Student: The target is the sulfurtransferase complex subunit TusD from Alphaproteobacteria.

Target sequence: MKFALLVNDAPFSRQAAATALAFARAVLERGHEVTQVFFYFDGVLNANRLAVPAADGVDLAAEWSSLAANDHVDLVVCAVAGRRRGQREANLTPGFRLSGLGQLAEAIMLADRLVTFGG

Starting binder: GKVVIIIIYDEGDDPEELGRETREEGEEFPEEIGSSAEVAAVLPVRRGEKLSSVLRRIREAFQ

Folding the sequences together gives this model.
């Protein structure tokens, strides 16, 4: 099956971003595809390379980067939502790309499941 | 945190059956998606539904 994920919460506000990453890895381990993870609203802050990891030492941004590099998952950050929150190209973590809702629309058109985390 | 699952279905699929099966699958993976995860809704959506409509249905499912 083809999964698209939508992440709406920042990595530090609740467990939504961590849950989304765990979900992505679980579906990949089961032989499914994660064709896109779209970061919207406060979720754009997952891509901020200037953010300090949580006290427990888990660097969610680095985990997302690994997923892009090793599993070829397309990590798309909403540019408009990013501009509202100070997320620009200059502070973008490697593996993420800025684009628009047109990318999410395309991913949904091609997917079998869209799973939304945070709201 | 809450999770909303959208099932994107094609002509000829049974969206109610797919919705039931997907909810059962989501409830079987609590350890993979974290101890605080909760499936708030499983919504069938026809392939090609406008993005604005899909996002509105998701927002309504989160309250």

All structures and effects on binding here are computed, not measured, and rest on how a structure prediction model rates the interface.

The first variant has L51M, in the binder's second helix. How does it fare?

Tutor: It is far inferior by the score to the starting design, our template. Binder L51 rests against target L101, L104 and A105. Methionine trades L101 for I108, while binder L55 picks up target L101. Both side chains are hydrophobic, so this helical patch may prefer leucine's branched, less flexible shape.

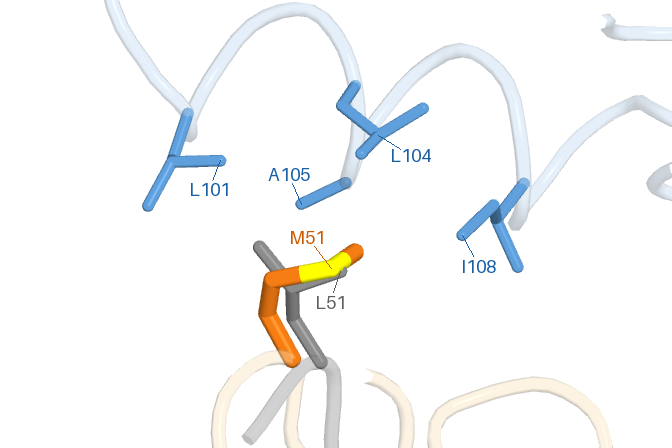
L51M beside target L101, L104, A105 and I108, with the old side chain gray, the new one orange and target residues blue. In every panel, a dashed line is a polar contact in that particular model; the description keeps to bonds found in a majority of the models.

Student: What about I6D, in the binder's first strand?

Tutor: By the score it is far inferior. Binder I6 lies against target L114, and their backbones hydrogen-bond, pairing the two strands. With aspartate, the binder cannot be placed reliably, plausibly because burying a charge beside leucine is costly.

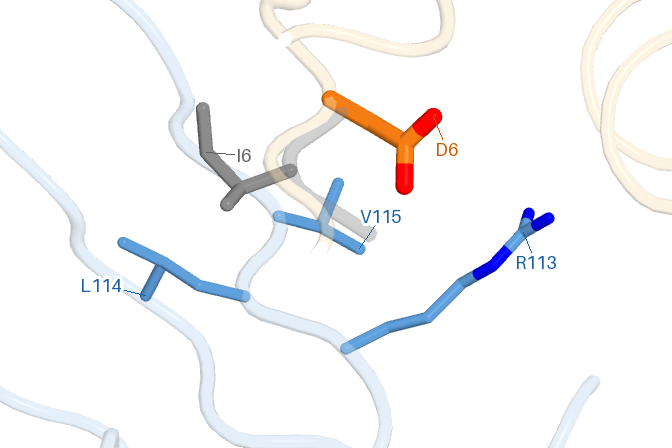
I6D with target R113, L114 and V115.

Student: And I6S at the same position?

Tutor: That is also far inferior to the template. The contacts with target L114 give way to an uncertain binding arrangement. Serine is uncharged, so even a polar hydroxyl may be unwelcome here, although this substitution changes size too.

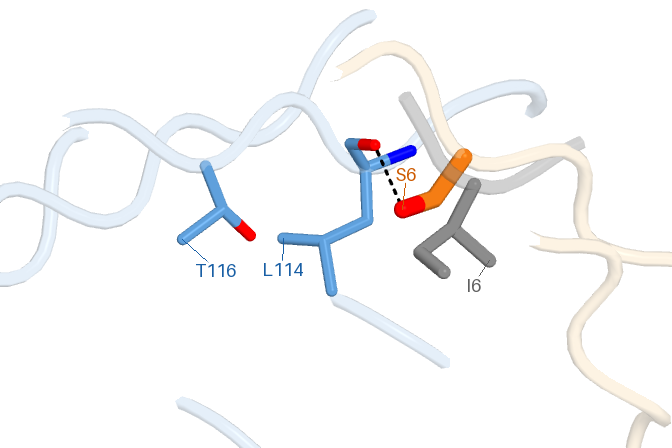
I6S with target L114 and T116.

Student: How do V4Y and I7L do together on that strand?

Tutor: The pair is far inferior by the score. In the template, V4 shares a backbone hydrogen bond with target T116, and I7 leans on target R113. The variant has no dependable placement. Tyrosine might crowd the paired strands, but neither substitution is tested alone.

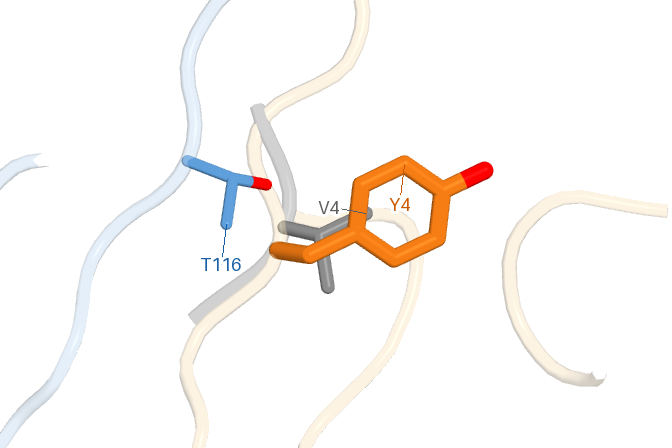
V4Y with target T116.

Student: What happens with L55K, in the second helix?

Tutor: It is inferior by the score. Leucine grazes target L6 and L104, whereas lysine grazes target Y40 and L101. Binder V4 gains a hydrogen bond from its backbone to target T116, but binder F62 stops packing there. A charge near this hydrophobic surface may disturb how the helix sits.

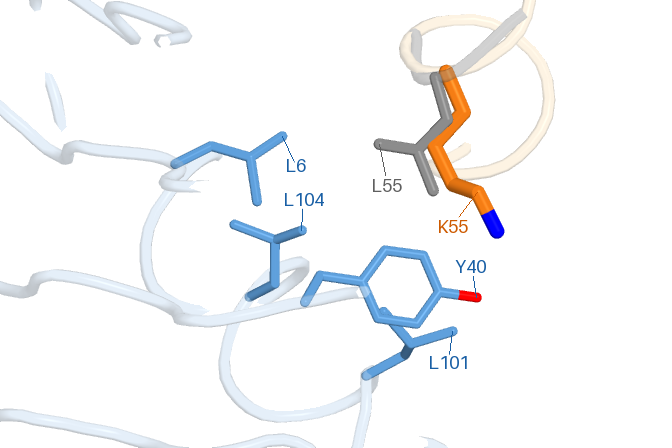
L55K with target L6, Y40, L101 and L104.

Student: And R47I, in a binder loop?

Tutor: The score rates it far inferior. Binder R47 hydrogen-bonds to the backbone of target M109 and A111, lies against M109 and forms a salt bridge with D112. Isoleucine's side chain can supply none of those polar links, which probably explains why no convincing complex emerges.

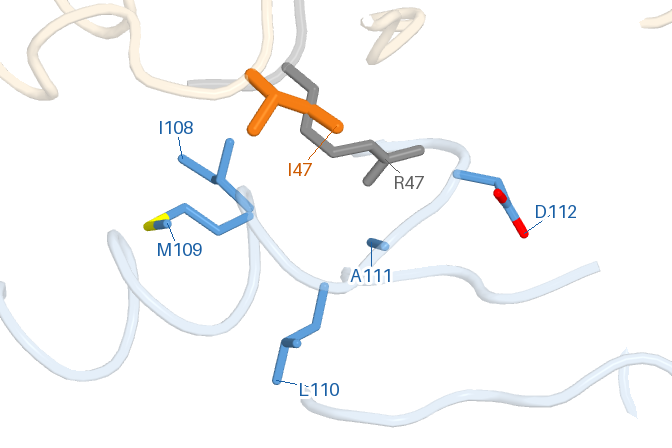
R47I with target residues I108 through D112.

Student: Suppose V4W, I6W and I8T on the strand are combined with I33E in the first helix?

Tutor: That variant is far inferior by the score. Besides the strand pairing at positions 4 and 6, the template has I8 nestled against target I108, A111 and D112, with a backbone bond to D112, and I33 against target F23. The variant cannot be positioned with confidence. Bulky tryptophans or polar groups at hydrophobic contacts could each be responsible.

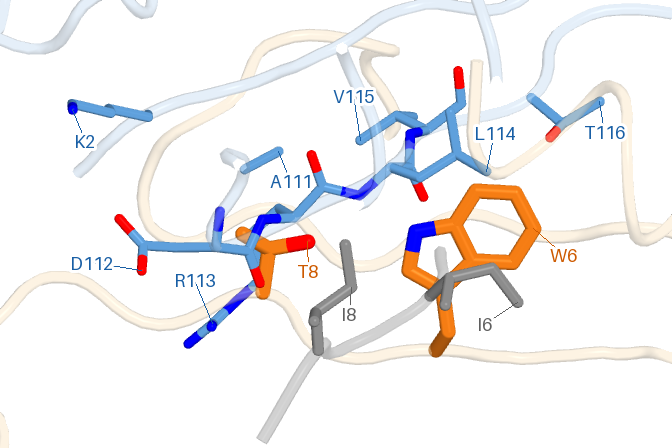
I8T and I6W, laid onto the template's pose, with target K2 and A111 through T116.

Student: What does I6A do?

Tutor: It is superior by the score and becomes the template. Alanine keeps both the backbone bond and the packing with target L114. Binder I8 gains contact with target R113, while binder I5 loses target V115. Given the aspartate and serine results, the position seems to favor a nonpolar side chain without needing isoleucine's bulk.

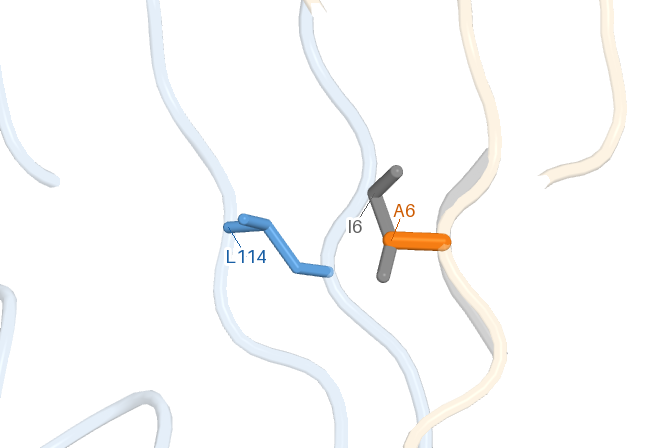
I6A with target L114.

Student: How about V4L on the strand with E31F in the first helix?

Tutor: Against the new template, it is far inferior. The binder docks differently: residue 4 leaves its backbone partner, target T116, to bond with D112 and L114 and lie against R113. Binder E31 only brushes target R30, but F31 settles on target I108 and L114. The added aromatic ring might encourage this other arrangement, though its effect cannot be separated from that of V4L.

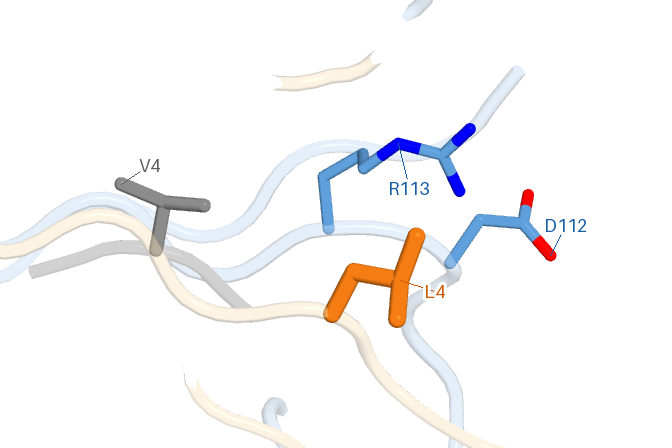
V4L with target D112 and R113, the old binder laid onto the new pose.

Student: And G1S, at the binder's amino terminus?

Tutor: It is about level by the score, so the template stays. Glycine has no consistent partner, and serine only skims target Q15, A16 and T19, apparently too lightly to matter.

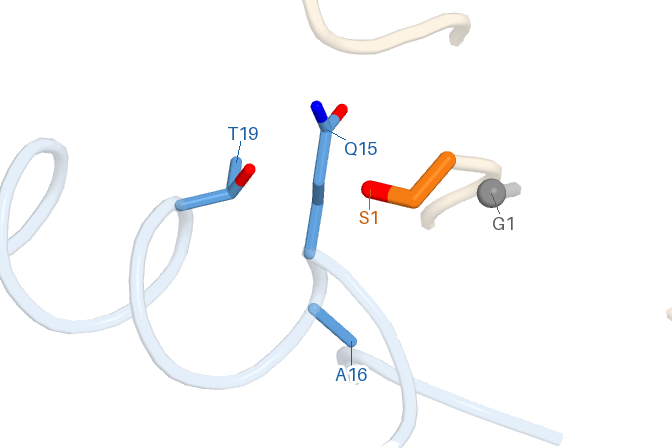
G1S with target Q15, A16 and T19.

Student: What comes of A6L together with the loop substitution A37Q?

Tutor: This one is inferior by the score. Leucine retains alanine's backbone bond and packing with target L114, and glutamine turns a faint touch on target T19 into fuller contact. Those contacts do not explain the decline. A preference for a small residue at binder position 6 would fit, but A37Q may contribute.

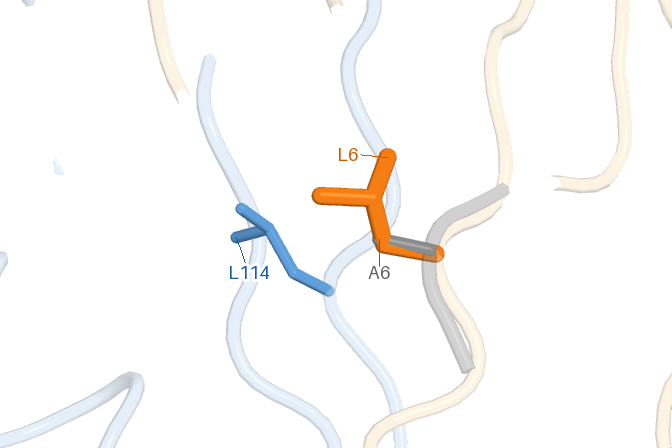
A6L with target L114.

Student: What about F29H, in the first helix?

Tutor: The score is essentially unchanged, and the substitution is not kept. In this template F29 sits against target F23, whereas histidine lies against target R30 and hydrogen-bonds to it. The new polar interaction may roughly offset the lost aromatic one.

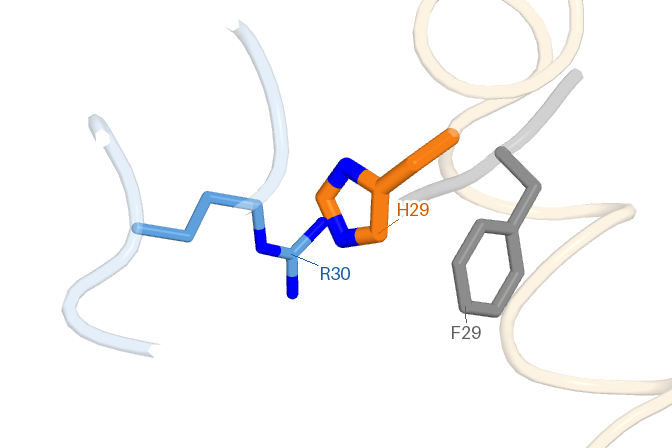
F29H with target R30, the old binder laid onto the new pose.

Student: How does a variant with I8Q, E27D, R47M and G48W compare?

Tutor: It comes out far inferior by the score. The template's I8 contacts target I108 and A111 through R113, and its R47 bonds to the backbone of target M109 and A111. Binder G48, in the loop, grazes target M109, while binder E27, in the first helix, has no steady partner. No reliable arrangement is predicted for the variant. Losing arginine echoes R47I, but any of the four could contribute.

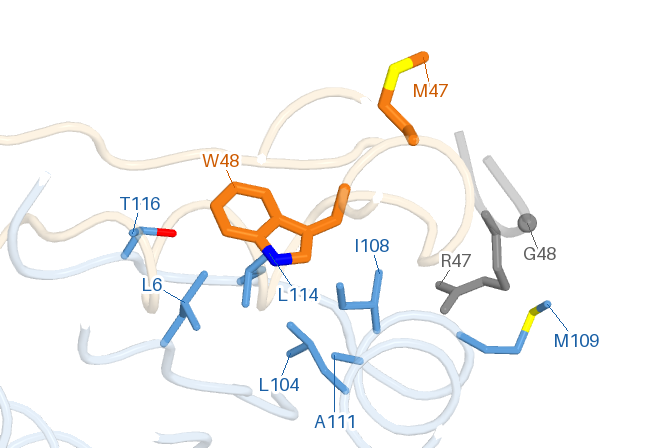
R47M and G48W, laid onto the template's pose, with target residues including L104, I108, M109 and A111.

Student: And I7A on the strand with G19V in the first helix?

Tutor: By the score this variant is superior, and both substitutions enter the template. Binder I7 presses on target R113, while alanine only brushes D112 and R113. Neither residue at binder position 19 steadily touches the target. Elsewhere, binder I5 regains target V115, and binder F29 adds target V27 and R30. Shrinking one side chain and enlarging another may let strand and helix settle better, though neither substitution can take the credit alone.

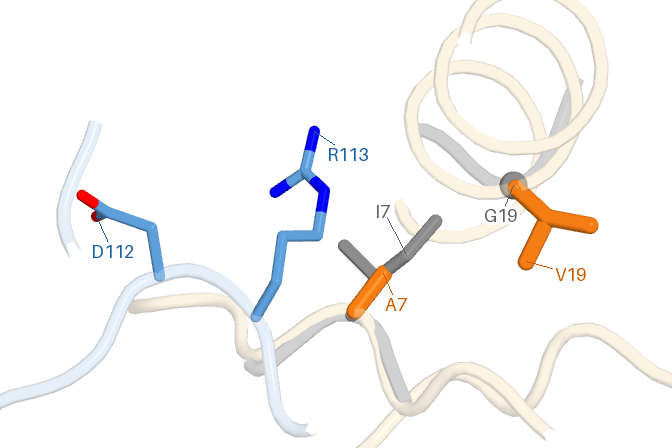
I7A and G19V with target D112 and R113.

Student: What about A7F, E25R, L55V and F62L, spread over the strand and both helices?

Tutor: Together they are far inferior by the score. Binder F7 lies against target R113, but the salt bridge from binder E25 and the hydrogen bond from binder T22 to that arginine vanish. V55 loses leucine's light touch on target L6 and L104. Where F62 covers target T116, G118 and G119, L62 merely skims the glycines. Binder I8 also loses target I108, and binder F29 loses target R30, so the cost may be spread widely.

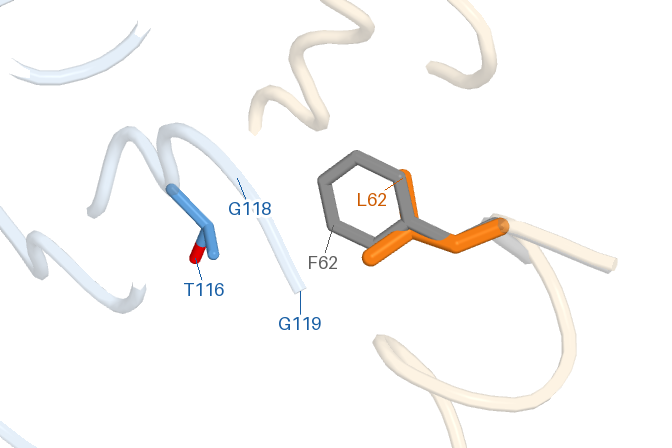
F62L with target T116, G118 and G119.

Student: How do A6D, T22W, L51M and V54M fare?

Tutor: The combination is far inferior to the template. There, A6 pairs with target L114, T22 hydrogen-bonds to target R113, L51 rests on target L101, L104 and A105, and V54 grazes target L114. The variant's placement is uncertain. Aspartate at 6 and methionine at 51 each do badly alone on the starting design, making them likely contributors.

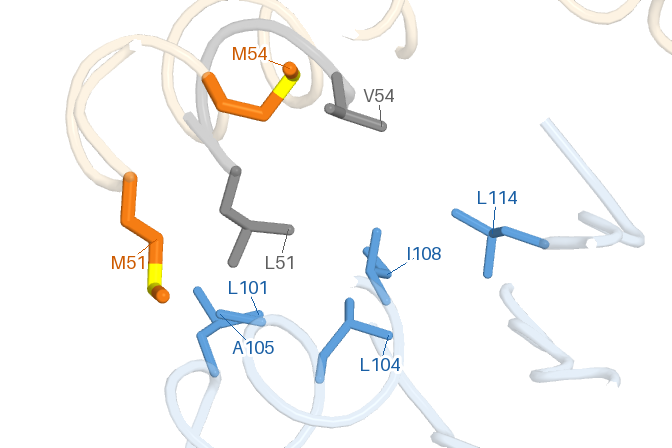
L51M and V54M, laid onto the template's pose, with target L101, L104, A105, I108 and L114.

Student: What does E25R do by itself?

Tutor: It is roughly on a par by the score, and the template stands. Glutamate's salt bridge with target R113 disappears, and arginine finds no lasting partner. That bridge therefore seems dispensable, and E25R alone is unlikely to explain the large drop seen with A7F, L55V and F62L.

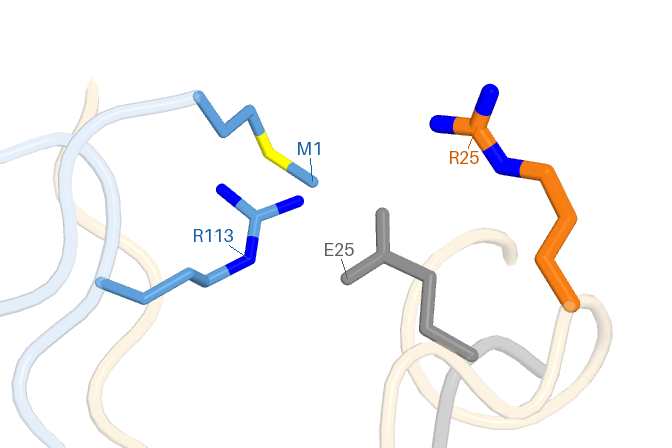
E25R with target M1 and R113.

Student: And V3L on the strand with E25F, F29I and P30L in the first helix?

Tutor: This variant is superior by the score, and all four are carried forward. L3 keeps valine's contact with target F117 and adds F23 and V115. F25 gives up the salt bridge to nestle among target F3, V27, R30 and H32. I29 keeps target F23 and R30 while exchanging V27 for A26, and L30 brushes target T19 and F23, where proline has no steady contact.

Binder R47 regains its salt bridge with target D112, though binder A6 loses its packing on target L114 and binder E32 nears the like-charged target E29. Broader hydrophobic coverage probably outweighs those costs, and removing proline may help the helix, but no substitution is isolated.

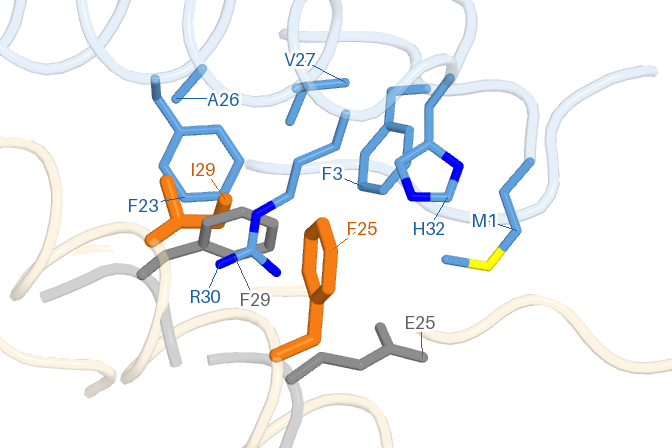
F29I and E25F with target residues including F3, F23, A26, V27, R30 and H32.

Student: Which design ranks highest overall?

Tutor: The one carrying V3L, I6A, I7A, G19V, E25F, F29I and P30L. It is far superior to the start by the score, and its interface is predicted with confidence.

Final binder: GKLVIAAIYDEGDDPEELVRETREFGEEILEEIGSSAEVAAVLPVRRGEKLSSVLRRIREAFQ

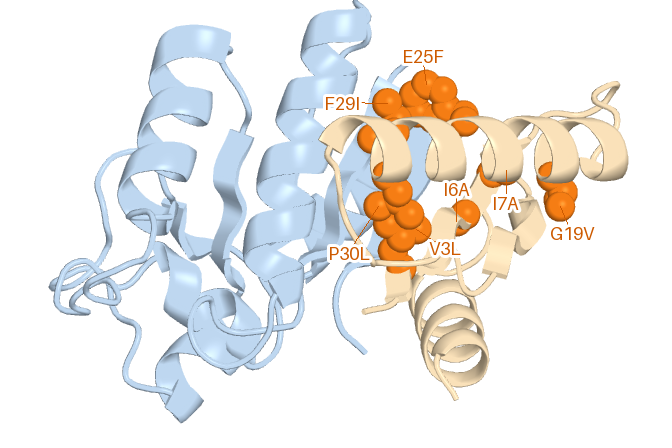
The whole final complex, with the target pale blue, the binder pale orange and side chains that differ from the start as orange spheres.

Student: What does this target want from a binder?

Tutor: The predictions favor a strand whose positions 4, 6 and 8 pair through the backbone with target T116, L114 and D112. Small, nonpolar alanine does best among the residues tried at binder position 6, while binder L3, I5 and I8 supply hydrophobic packing.

On one side, they favor hydrophobic residues such as binder F25 and I29 over the surface around target F23, V27 and R30, although that evidence comes from combined substitutions. On the other, they favor binder L51 against target L101, L104 and A105, and binder R47 reaching the target backbone at M109 and A111 and the charge of D112. The best design also keeps aromatic F62 against target T116.

They disfavor aspartate or serine at binder position 6, isoleucine at 47, methionine at 51 and lysine at 55. Larger residues at binder positions 4 and 6 also call for caution, since every variant carrying one is predicted to be inferior, though always alongside other substitutions.